# Nanobody variants against a bacterial Rrf2 family regulator

The target was a bacterial Rrf2 family transcriptional regulator.

Target sequence: MSYSLSLSKAILVVIFVSDKIQQGMFDFLPTKTIAEVINIPRPTLVKILQNLSRVGILETKEGKNGGVRLAKSPKELTVLDIFNAMESDKSLFQTSFNILAEGGRPDKAQESVAQLLNSAEREMKKTLATKTIAEILEEMS

Starting nanobody, numbered sequentially like the target: QLQLVESGGGLVQAGGSMRLSCAASRNTRGDEVGWHRQAPGKQRELVAKILVDVTKYADSVKGRFTISRDNTKNTVYLQMNSLKVEDTAVYYCAAQSFFEDEPYWGQGTQVTVSS

Co-folded model of the target and the binder:
Amino acid sequence: MSYSLSLSKAILVVIFVSDKIQQGMFDFLPTKTIAEVINIPRPTLVKILQNLSRVGILETKEGKNGGVRLAKSPKELTVLDIFNAMESDKSLFQTSFNILAEGGRPDKAQESVAQLLNSAEREMKKTLATKTIAEILEEMS
Amino acid sequence: QLQLVESGGGLVQAGGSMRLSCAASRNTRGDEVGWHRQAPGKQRELVAKILVDVTKYADSVKGRFTISRDNTKNTVYLQMNSLKVEDTAVYYCAAQSFFEDEPYWGQGTQVTVSS
């Protein structure tokens, strides 16, 4: 069963990590600190960090002085990049064409719904691509 | 609303020790809590800060000052050892949640180190 992780929580984690590293308080930000400050359960946070690390948004360090930090500049990191890291396996709207298996004719209504949903996903992704993490950090003042 | 009240300041001879207290109106463990100081004619500068269990110190006080907290009393402390005349300043406590735009400040407590 695939996990659905909150995009908002992942964005918040990235913003928090970026903010504290920029302030020079940490070289790496401990996972315990992140979980306590933004009130995210440790298992949920671990999954978020794994997804972000897998695609090179975060890097990790083991040990007492370990934790996470950004692997990319906040100026180069969009909200869409975080979305894709959290939902990388497939499109947001599953238009399961397995029901339209070979030999079947798609209903005009079903085609219209699929086109509508694909268009909505495209527009949402355009919106998410318009904002960098650096821009969000500037707006937080 | 967060209220911060500093106490523990006063006059001390160089080489002495003093402990400042910053009592908060609520638990501040998840907030970035710091001590700042301002000497006459100078800009306010960070002395030490604590976030959960992570601490950071200004280079000028490393090894001499220790920030700590007592969550049961909602209080953050600054233990100041081996005090120098240049440590003379008004010391302010500040706390800022990640979710708030501006820090809350205390009214300050005077620390005077005499030679």
């Amino acid at each position: 069963m695939s996990y659905s992780l909150s995009l908002s929580k992942a964005i918040l984690v990235v913003i928090f990590v970026s903010d504290k590293i920029q302030q020079g308080m940490f070289d790496f930000l401990p996972t315990k600190t992140i979980a306590e400050v933004i009130n995210i359960p440790r298992p949920t946070l671990v999954k978020i960090l794994q997804n972000l690390s897998r695609v090179g948004i975060l890097e990790t360090k083991e040990g007492k002085n370990g934790g996470v930090r950004l692997a990319k500049s906040p100026k180069e990191l969009t909200v869409l990049d975080i979305f894709n890291a959290m939902e990388s396996d497939k499109s947001l709207f599953q238009t399961s064409f397995n029901i339209l298996a070979e030999g079947g004719r798609p209903d005009k209504a079903q085609e219209s719904v699929a086109q509508l949903l694909n268009s909505a996903e495209r527009e949402m992704k355009k919106t998410l691509a318009t904002k960098t993490i650096a821009e969000i950090l500037e707006e937080m003042s | 609303q967060l209220q911060l009240v500093e106490s523990g300041g006063g006059l001390v001879q160089a080489g002495g020790s003093m402990r400042l207290s910053c009592a908060a109106s609520r638990n501040t463990r998840g907030d970035e809590v710091g001590w700042h100081r301002q000497a006459p004619g100078k800009q306010r500068e960070l002395v030490a800060k604590i976030l959960v269990d992570v601490t950071k110190y200004a280079d000028s006080v490393k090894g001499r000052f220790t920030i700590s907290r007592d969550n049961t009393k909602n209080t953050v402390y600054l233990q100041m050892n081996s005090l120098k005349v240049e440590d003379t300043a008004v010391y302010y406590c500040a706390a800022q949640s990640f979710f708030e735009d501006e820090p809350y400040w205390g009214q300050g407590t005077q620390v005077t180190v005499s030679s």

Nothing was measured in a lab: all structures and effects on binding were computed predictions.

## Lysine in place of Asp53

The first mutant changed the binder's CDR2 residue Asp53, which formed a salt bridge with target Lys32. Lysine here pushed predicted binding downward. No reliable pose emerged, but replacing an attraction with two facing positive charges was a likely cause. The starting design remained the parent sequence.

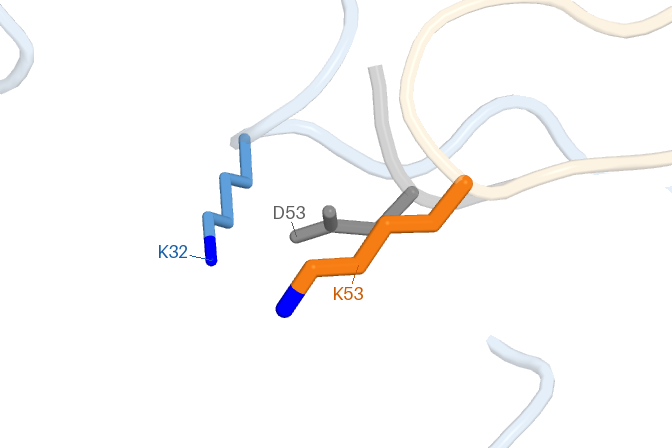
Lysine in place of Asp53 near target Lys32, with the old side chain gray, the new one orange and the target blue. These views use one predicted model apiece and draw its polar contacts as dashes; the text counts only contacts that most of the models share.

## Arginine in place of Asp101

Asp101, in the binder's CDR3, only grazed target Met140. Predicted binding by the arginine variant resembled that of the parent sequence, so aspartate stayed. Arg101 rested against Ser141, the target's last residue, at a site apparently too peripheral for a charge reversal to matter.

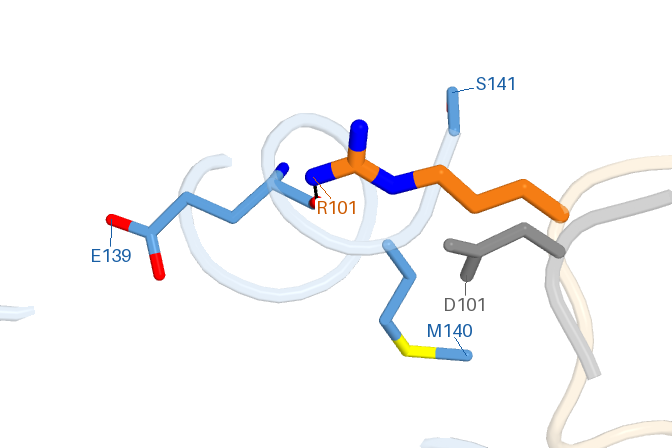
Arginine in place of Asp101, with target Glu139, Met140 and Ser141.

## Arginine in place of Lys49

Binder Lys49, in CDR2, lay against target Met25. Arginine left computed binding flat against the parent sequence and was not kept. It retained the Met25 contact and added a hydrogen bond to the backbone of target Gln23, perhaps worth little more than a bond to water.

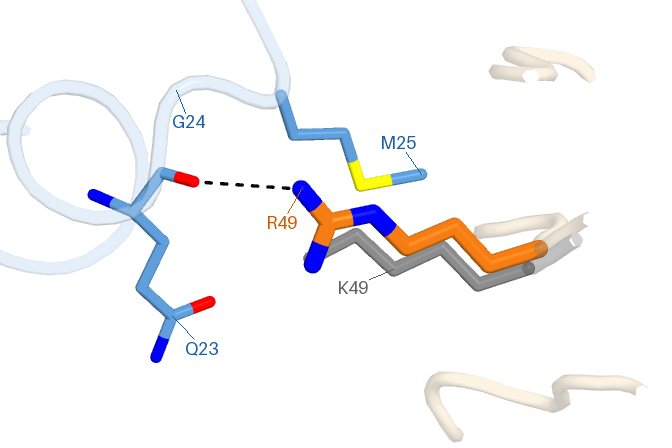
Arginine in place of Lys49, with target Gln23, Gly24 and Met25.

## Tyrosine in place of Ile50, isoleucine in place of Phe98

Binder Ile50, in CDR2, brushed target Met25, while Phe98 in CDR3 sat among target Ile15, Phe16, Asp19, Ile38 and Met140. Together the changes pushed predicted binding sharply downward, and both were dropped. The mutant had no dependable pose. Losing the ring from that largely hydrophobic, helical patch was a plausible cause, though Tyr50 could also have contributed.

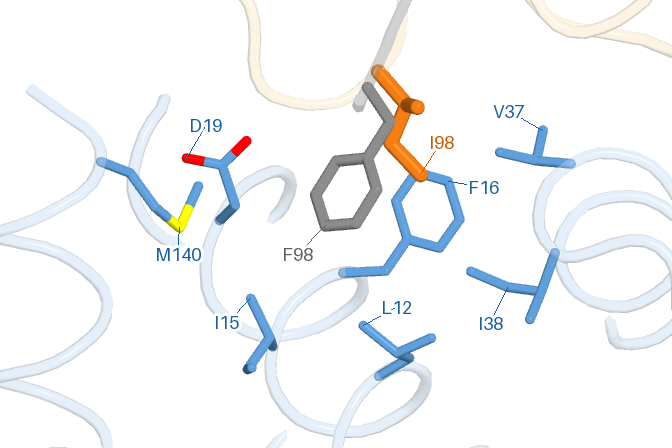
Isoleucine in place of Phe98, with target residues including Ile15, Phe16, Asp19, Ile38 and Met140.

## Tyrosine in place of Lys56

Binder Lys56, in CDR2, touched target Gly24 and Met25 and hydrogen bonded to the Gly24 backbone. Modelled binding by the tyrosine variant surpassed that of the parent sequence, and the change was carried forward.

Tyr56 kept only the Met25 contact. Elsewhere, binder Glu32 gained packing against target Lys20, and binder Leu51 lost touch with Met25. An aromatic face probably suited this loop methionine well enough to outweigh the lost hydrogen bond.

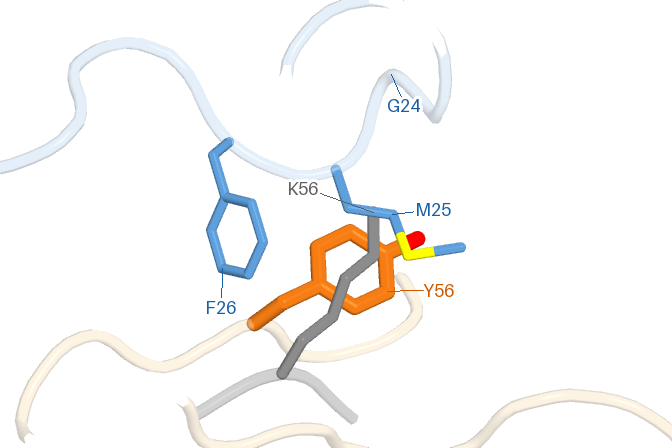
Tyrosine in place of Lys56, with target Gly24, Met25 and Phe26.

## Threonine in place of Gly30

Gly30, in the binder's CDR1, scarcely reached target Val37. With threonine there, predicted binding was up on the parent sequence, and Thr30 was kept. It packed against target Glu36 and Val37, although binder Phe98 lost contact with target Ile15. The small side chain probably filled a gap beside the helix and may have stiffened the binder's loop.

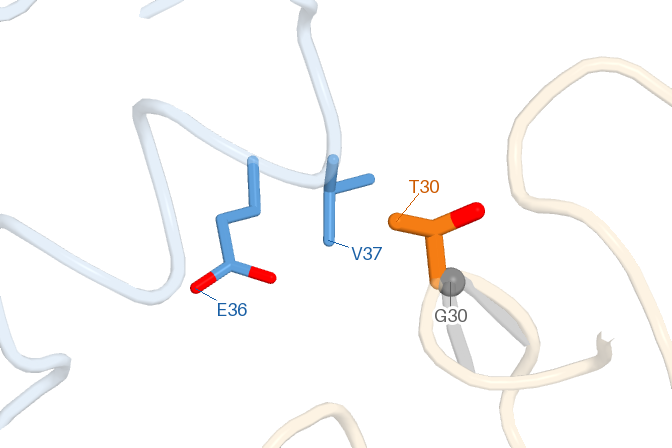
Threonine in place of Gly30, with target Glu36 and Val37.

## Phenylalanine in place of Val54

Binder Val54, in CDR2, now touched target Phe26, Pro30 and Thr33. Phenylalanine pushed computed binding downward, so valine stayed. The ring reached only Phe26, suggesting that it was too large for the niche between the three residues.

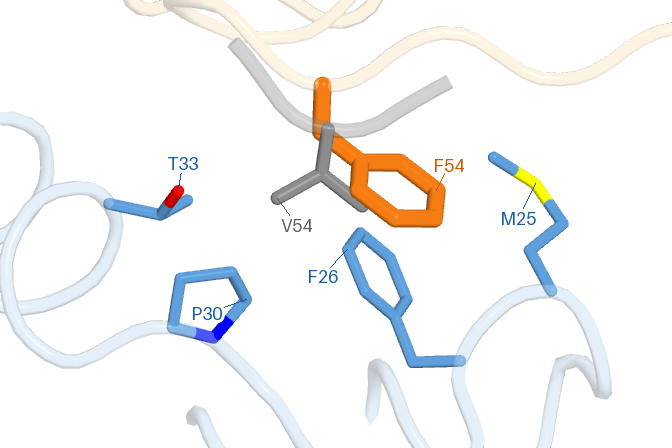
Phenylalanine in place of Val54, with target Met25, Phe26, Pro30 and Thr33.

## Glycine in place of Asp53, glutamine in place of Tyr56

Binder Asp53 paired with target Lys32, and binder Tyr56 leaned on target Met25. Predicted binding by the double mutant trailed far behind that of the parent sequence, and neither change was kept.

Gly53 made no stable target contact, while Gln56 touched Met25 and hydrogen bonded to the backbone of target Gly24. Binder Lys49 gained a hydrogen bond to target Gln23, and binder Phe98 regained target Ile15, but binder Glu32 lost its packing against target Lys20. Losing the salt bridge and the ring probably outweighed the gains, in shares that could not be separated.

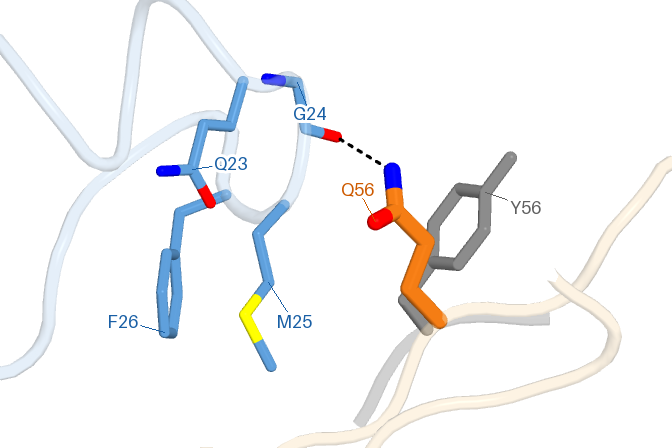
Glutamine in place of Tyr56, with target Gln23, Gly24, Met25 and Phe26.

## Tyrosine in place of Arg29, valine in place of Lys49

Binder Arg29, in CDR1, formed a salt bridge with target Glu36 but lay near the like charge of target Lys32. Binder Lys49 touched target Met25. With both changes, modelled binding was up on the parent sequence, and both were carried forward.

Tyr29 packed against Glu36 and Val49 against Met25, while binder Leu51 took over from binder Glu32 in packing against target Lys20. Relief of charge repulsion or a more hydrophobic neighbor for Met25 could have explained the gain, but neither change was tested alone.

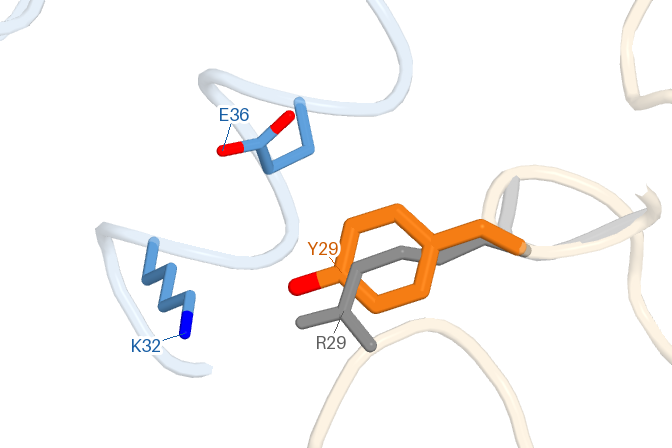
Tyrosine in place of Arg29, with target Lys32 and Glu36.

## Asparagine in place of Tyr29

Binder Tyr29 rested on target Glu36. Basically, asparagine moved predicted binding nowhere, and tyrosine stayed. Asn29 hydrogen bonded to Glu36, which suggested that a neutral polar side chain could serve as well as the ring.

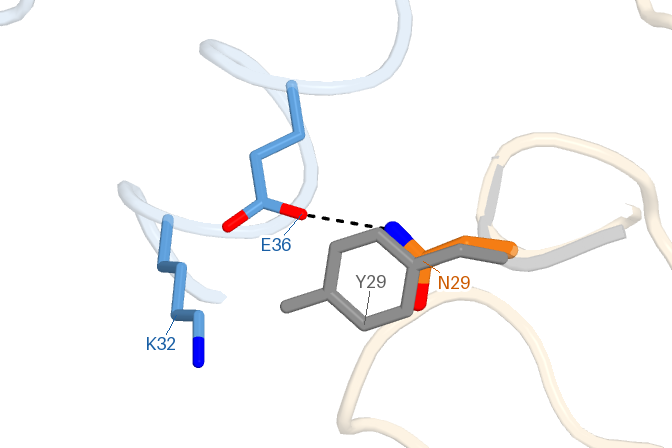
Asparagine in place of Tyr29, with target Lys32 and Glu36.

## Valine in place of Thr30, leucine in place of Phe98

Binder Thr30 touched target Glu36 and Val37, and binder Phe98 touched target Phe16, Asp19, Ile38 and Met140. Computed binding by this variant trailed that of the parent sequence, so it was set aside. Val30 preserved threonine's contacts, whereas Leu98 reached only Phe16 and Val37. That made position 98 the likelier source of the loss, without isolating it.

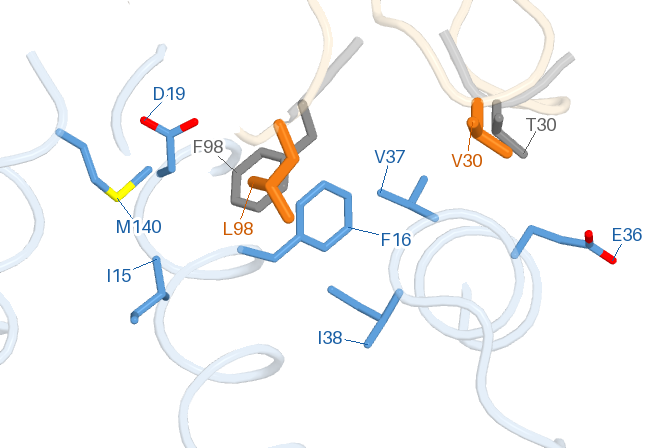
Valine in place of Thr30 and leucine in place of Phe98, with target residues including Phe16, Glu36, Val37 and Ile38.

## Tryptophan in place of Val52

Val52, in the binder's CDR2, fitted against a target helix at Lys32, Thr33 and Glu36. With tryptophan there, predicted binding was far below that of the parent sequence, and valine stayed.

Trp52 held Thr33 and Glu36 but lost Lys32. Binder Tyr29 came away from Glu36, and contact with target Ile38 passed from binder Phe98 to its neighbor Phe99. The bulky indole seemed to disturb the fit well beyond its own site.

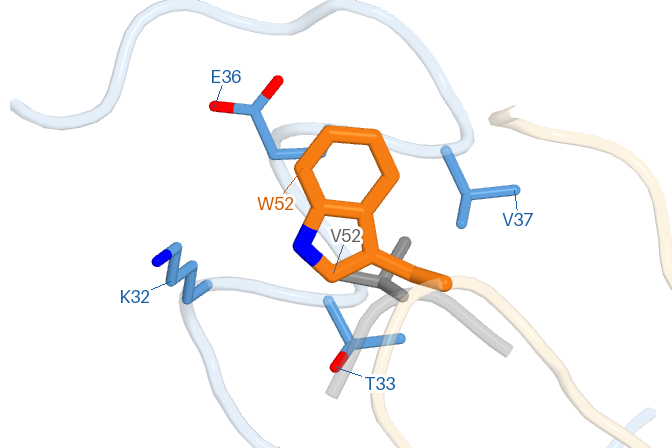
Tryptophan in place of Val52, with target Lys32, Thr33, Glu36 and Val37.

## Leucine in place of Tyr56, glycine in place of Phe98

Binder Tyr56 lay on target Met25, and binder Phe98 on the target patch around Phe16 and Ile38. The two changes pushed expected binding steeply downward and were discarded. No trustworthy pose was obtained. Glycine presumably left the patch uncovered, though an effect of Leu56 could not be excluded.

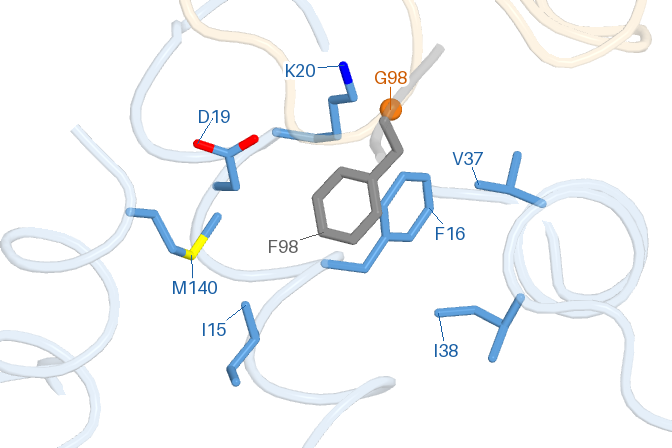
Glycine in place of Phe98, with target residues including Phe16, Asp19, Ile38 and Met140.

## Histidine in place of Leu51

Binder Leu51, in CDR2, packed against target Lys20 and Thr33. Predicted binding by the histidine variant fell far short of that of the parent sequence, so leucine stayed. His51 kept Lys20, lost Thr33 and reached target Phe16 and Val37. These contacts alone did not explain so large a drop; partly burying a polar ring may have been costly.

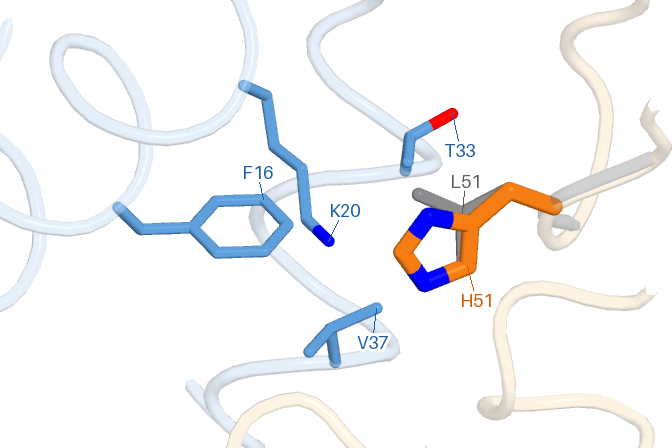
Histidine in place of Leu51, with target Phe16, Lys20, Thr33 and Val37.

## Arginine in place of Phe98

This mutant changed only binder Phe98, which contacted target Phe16, Asp19, Ile38 and Met140. With arginine, modelled binding was sharply down on the parent sequence, and phenylalanine stayed. Arg98 lost those partners, instead touching target Val37 and hydrogen bonding to its backbone. A charged group probably could not replace the ring on this hydrophobic patch, in line with the losses in every double mutant that removed Phe98.

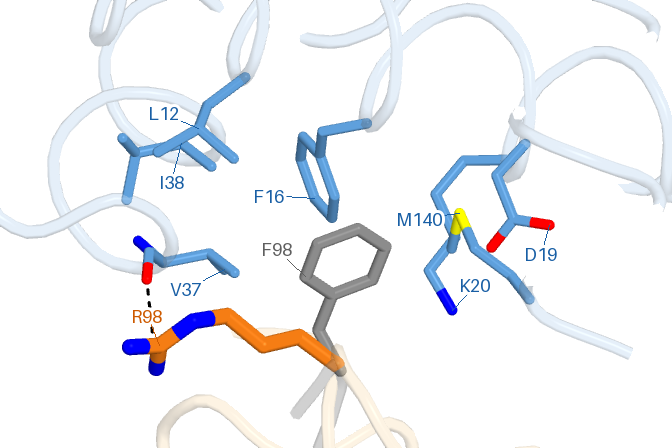
Arginine in place of Phe98, with target residues including Phe16, Asp19, Val37, Ile38 and Met140.

## Phenylalanine in place of Tyr56

Binder Tyr56 sat against target Met25. Phenylalanine left predicted binding basically unmoved, and tyrosine was retained. Phe56 made the same contact, suggesting that the hydroxyl added little to the ring.

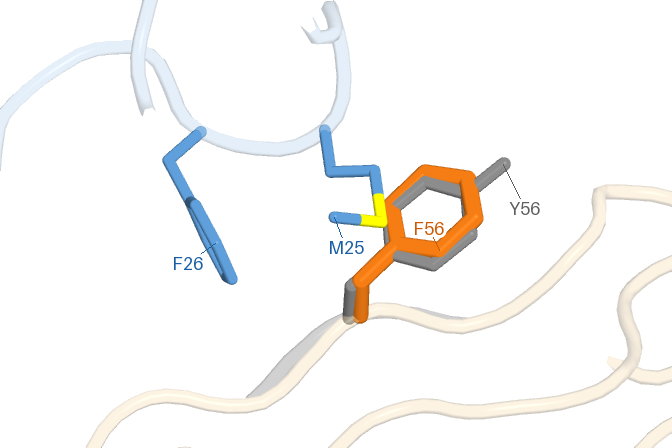
Phenylalanine in place of Tyr56, with target Met25 and Phe26.

## The final sequence

The best design carried tyrosine in place of Arg29, threonine in place of Gly30, valine in place of Lys49 and tyrosine in place of Lys56. Its predicted binding ranked far above that of the start, and its interface was modelled with confidence.

Final sequence: QLQLVESGGGLVQAGGSMRLSCAASRNTYTDEVGWHRQAPGKQRELVAVILVDVTYYADSVKGRFTISRDNTKNTVYLQMNSLKVEDTAVYYCAAQSFFEDEPYWGQGTQVTVSS

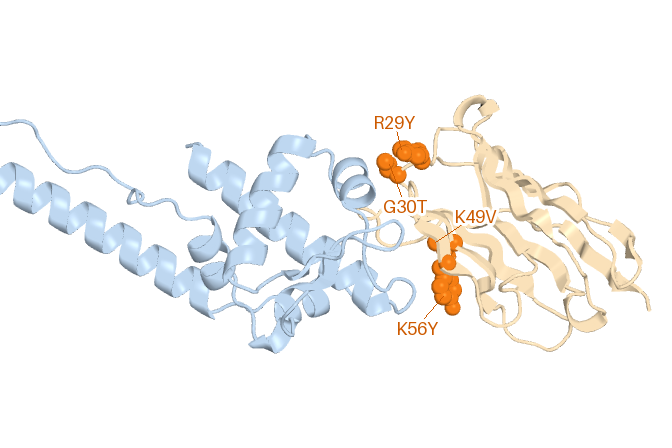
The final complex, with the target pale blue, the binder pale orange and the side chains that differ from the start as orange spheres.

## What the target wanted from a binder

The predictions favored phenylalanine at binder position 98, against target Phe16, Asp19, Ile38 and Met140, and leucine at 51, against target Lys20 and Thr33. They also favored compact valines at 52 and 54, an aromatic ring at 56 beside target Met25, and threonine over glycine at 30. Aspartate was preferred at 53, where it paired with target Lys32 in earlier models and hydrogen bonded to target Thr33 in the final one. Binder Glu32 formed a salt bridge with target Lys20 but was never varied.

Neutral residues at binder positions 29 and 49 were favored as a pair, with tyrosine or asparagine serving at 29, while position 101 tolerated either charge. The predictions argued against positive charge at 53 or 98, bulky rings at 52 or 54, histidine at 51, and giving up the Phe98 ring.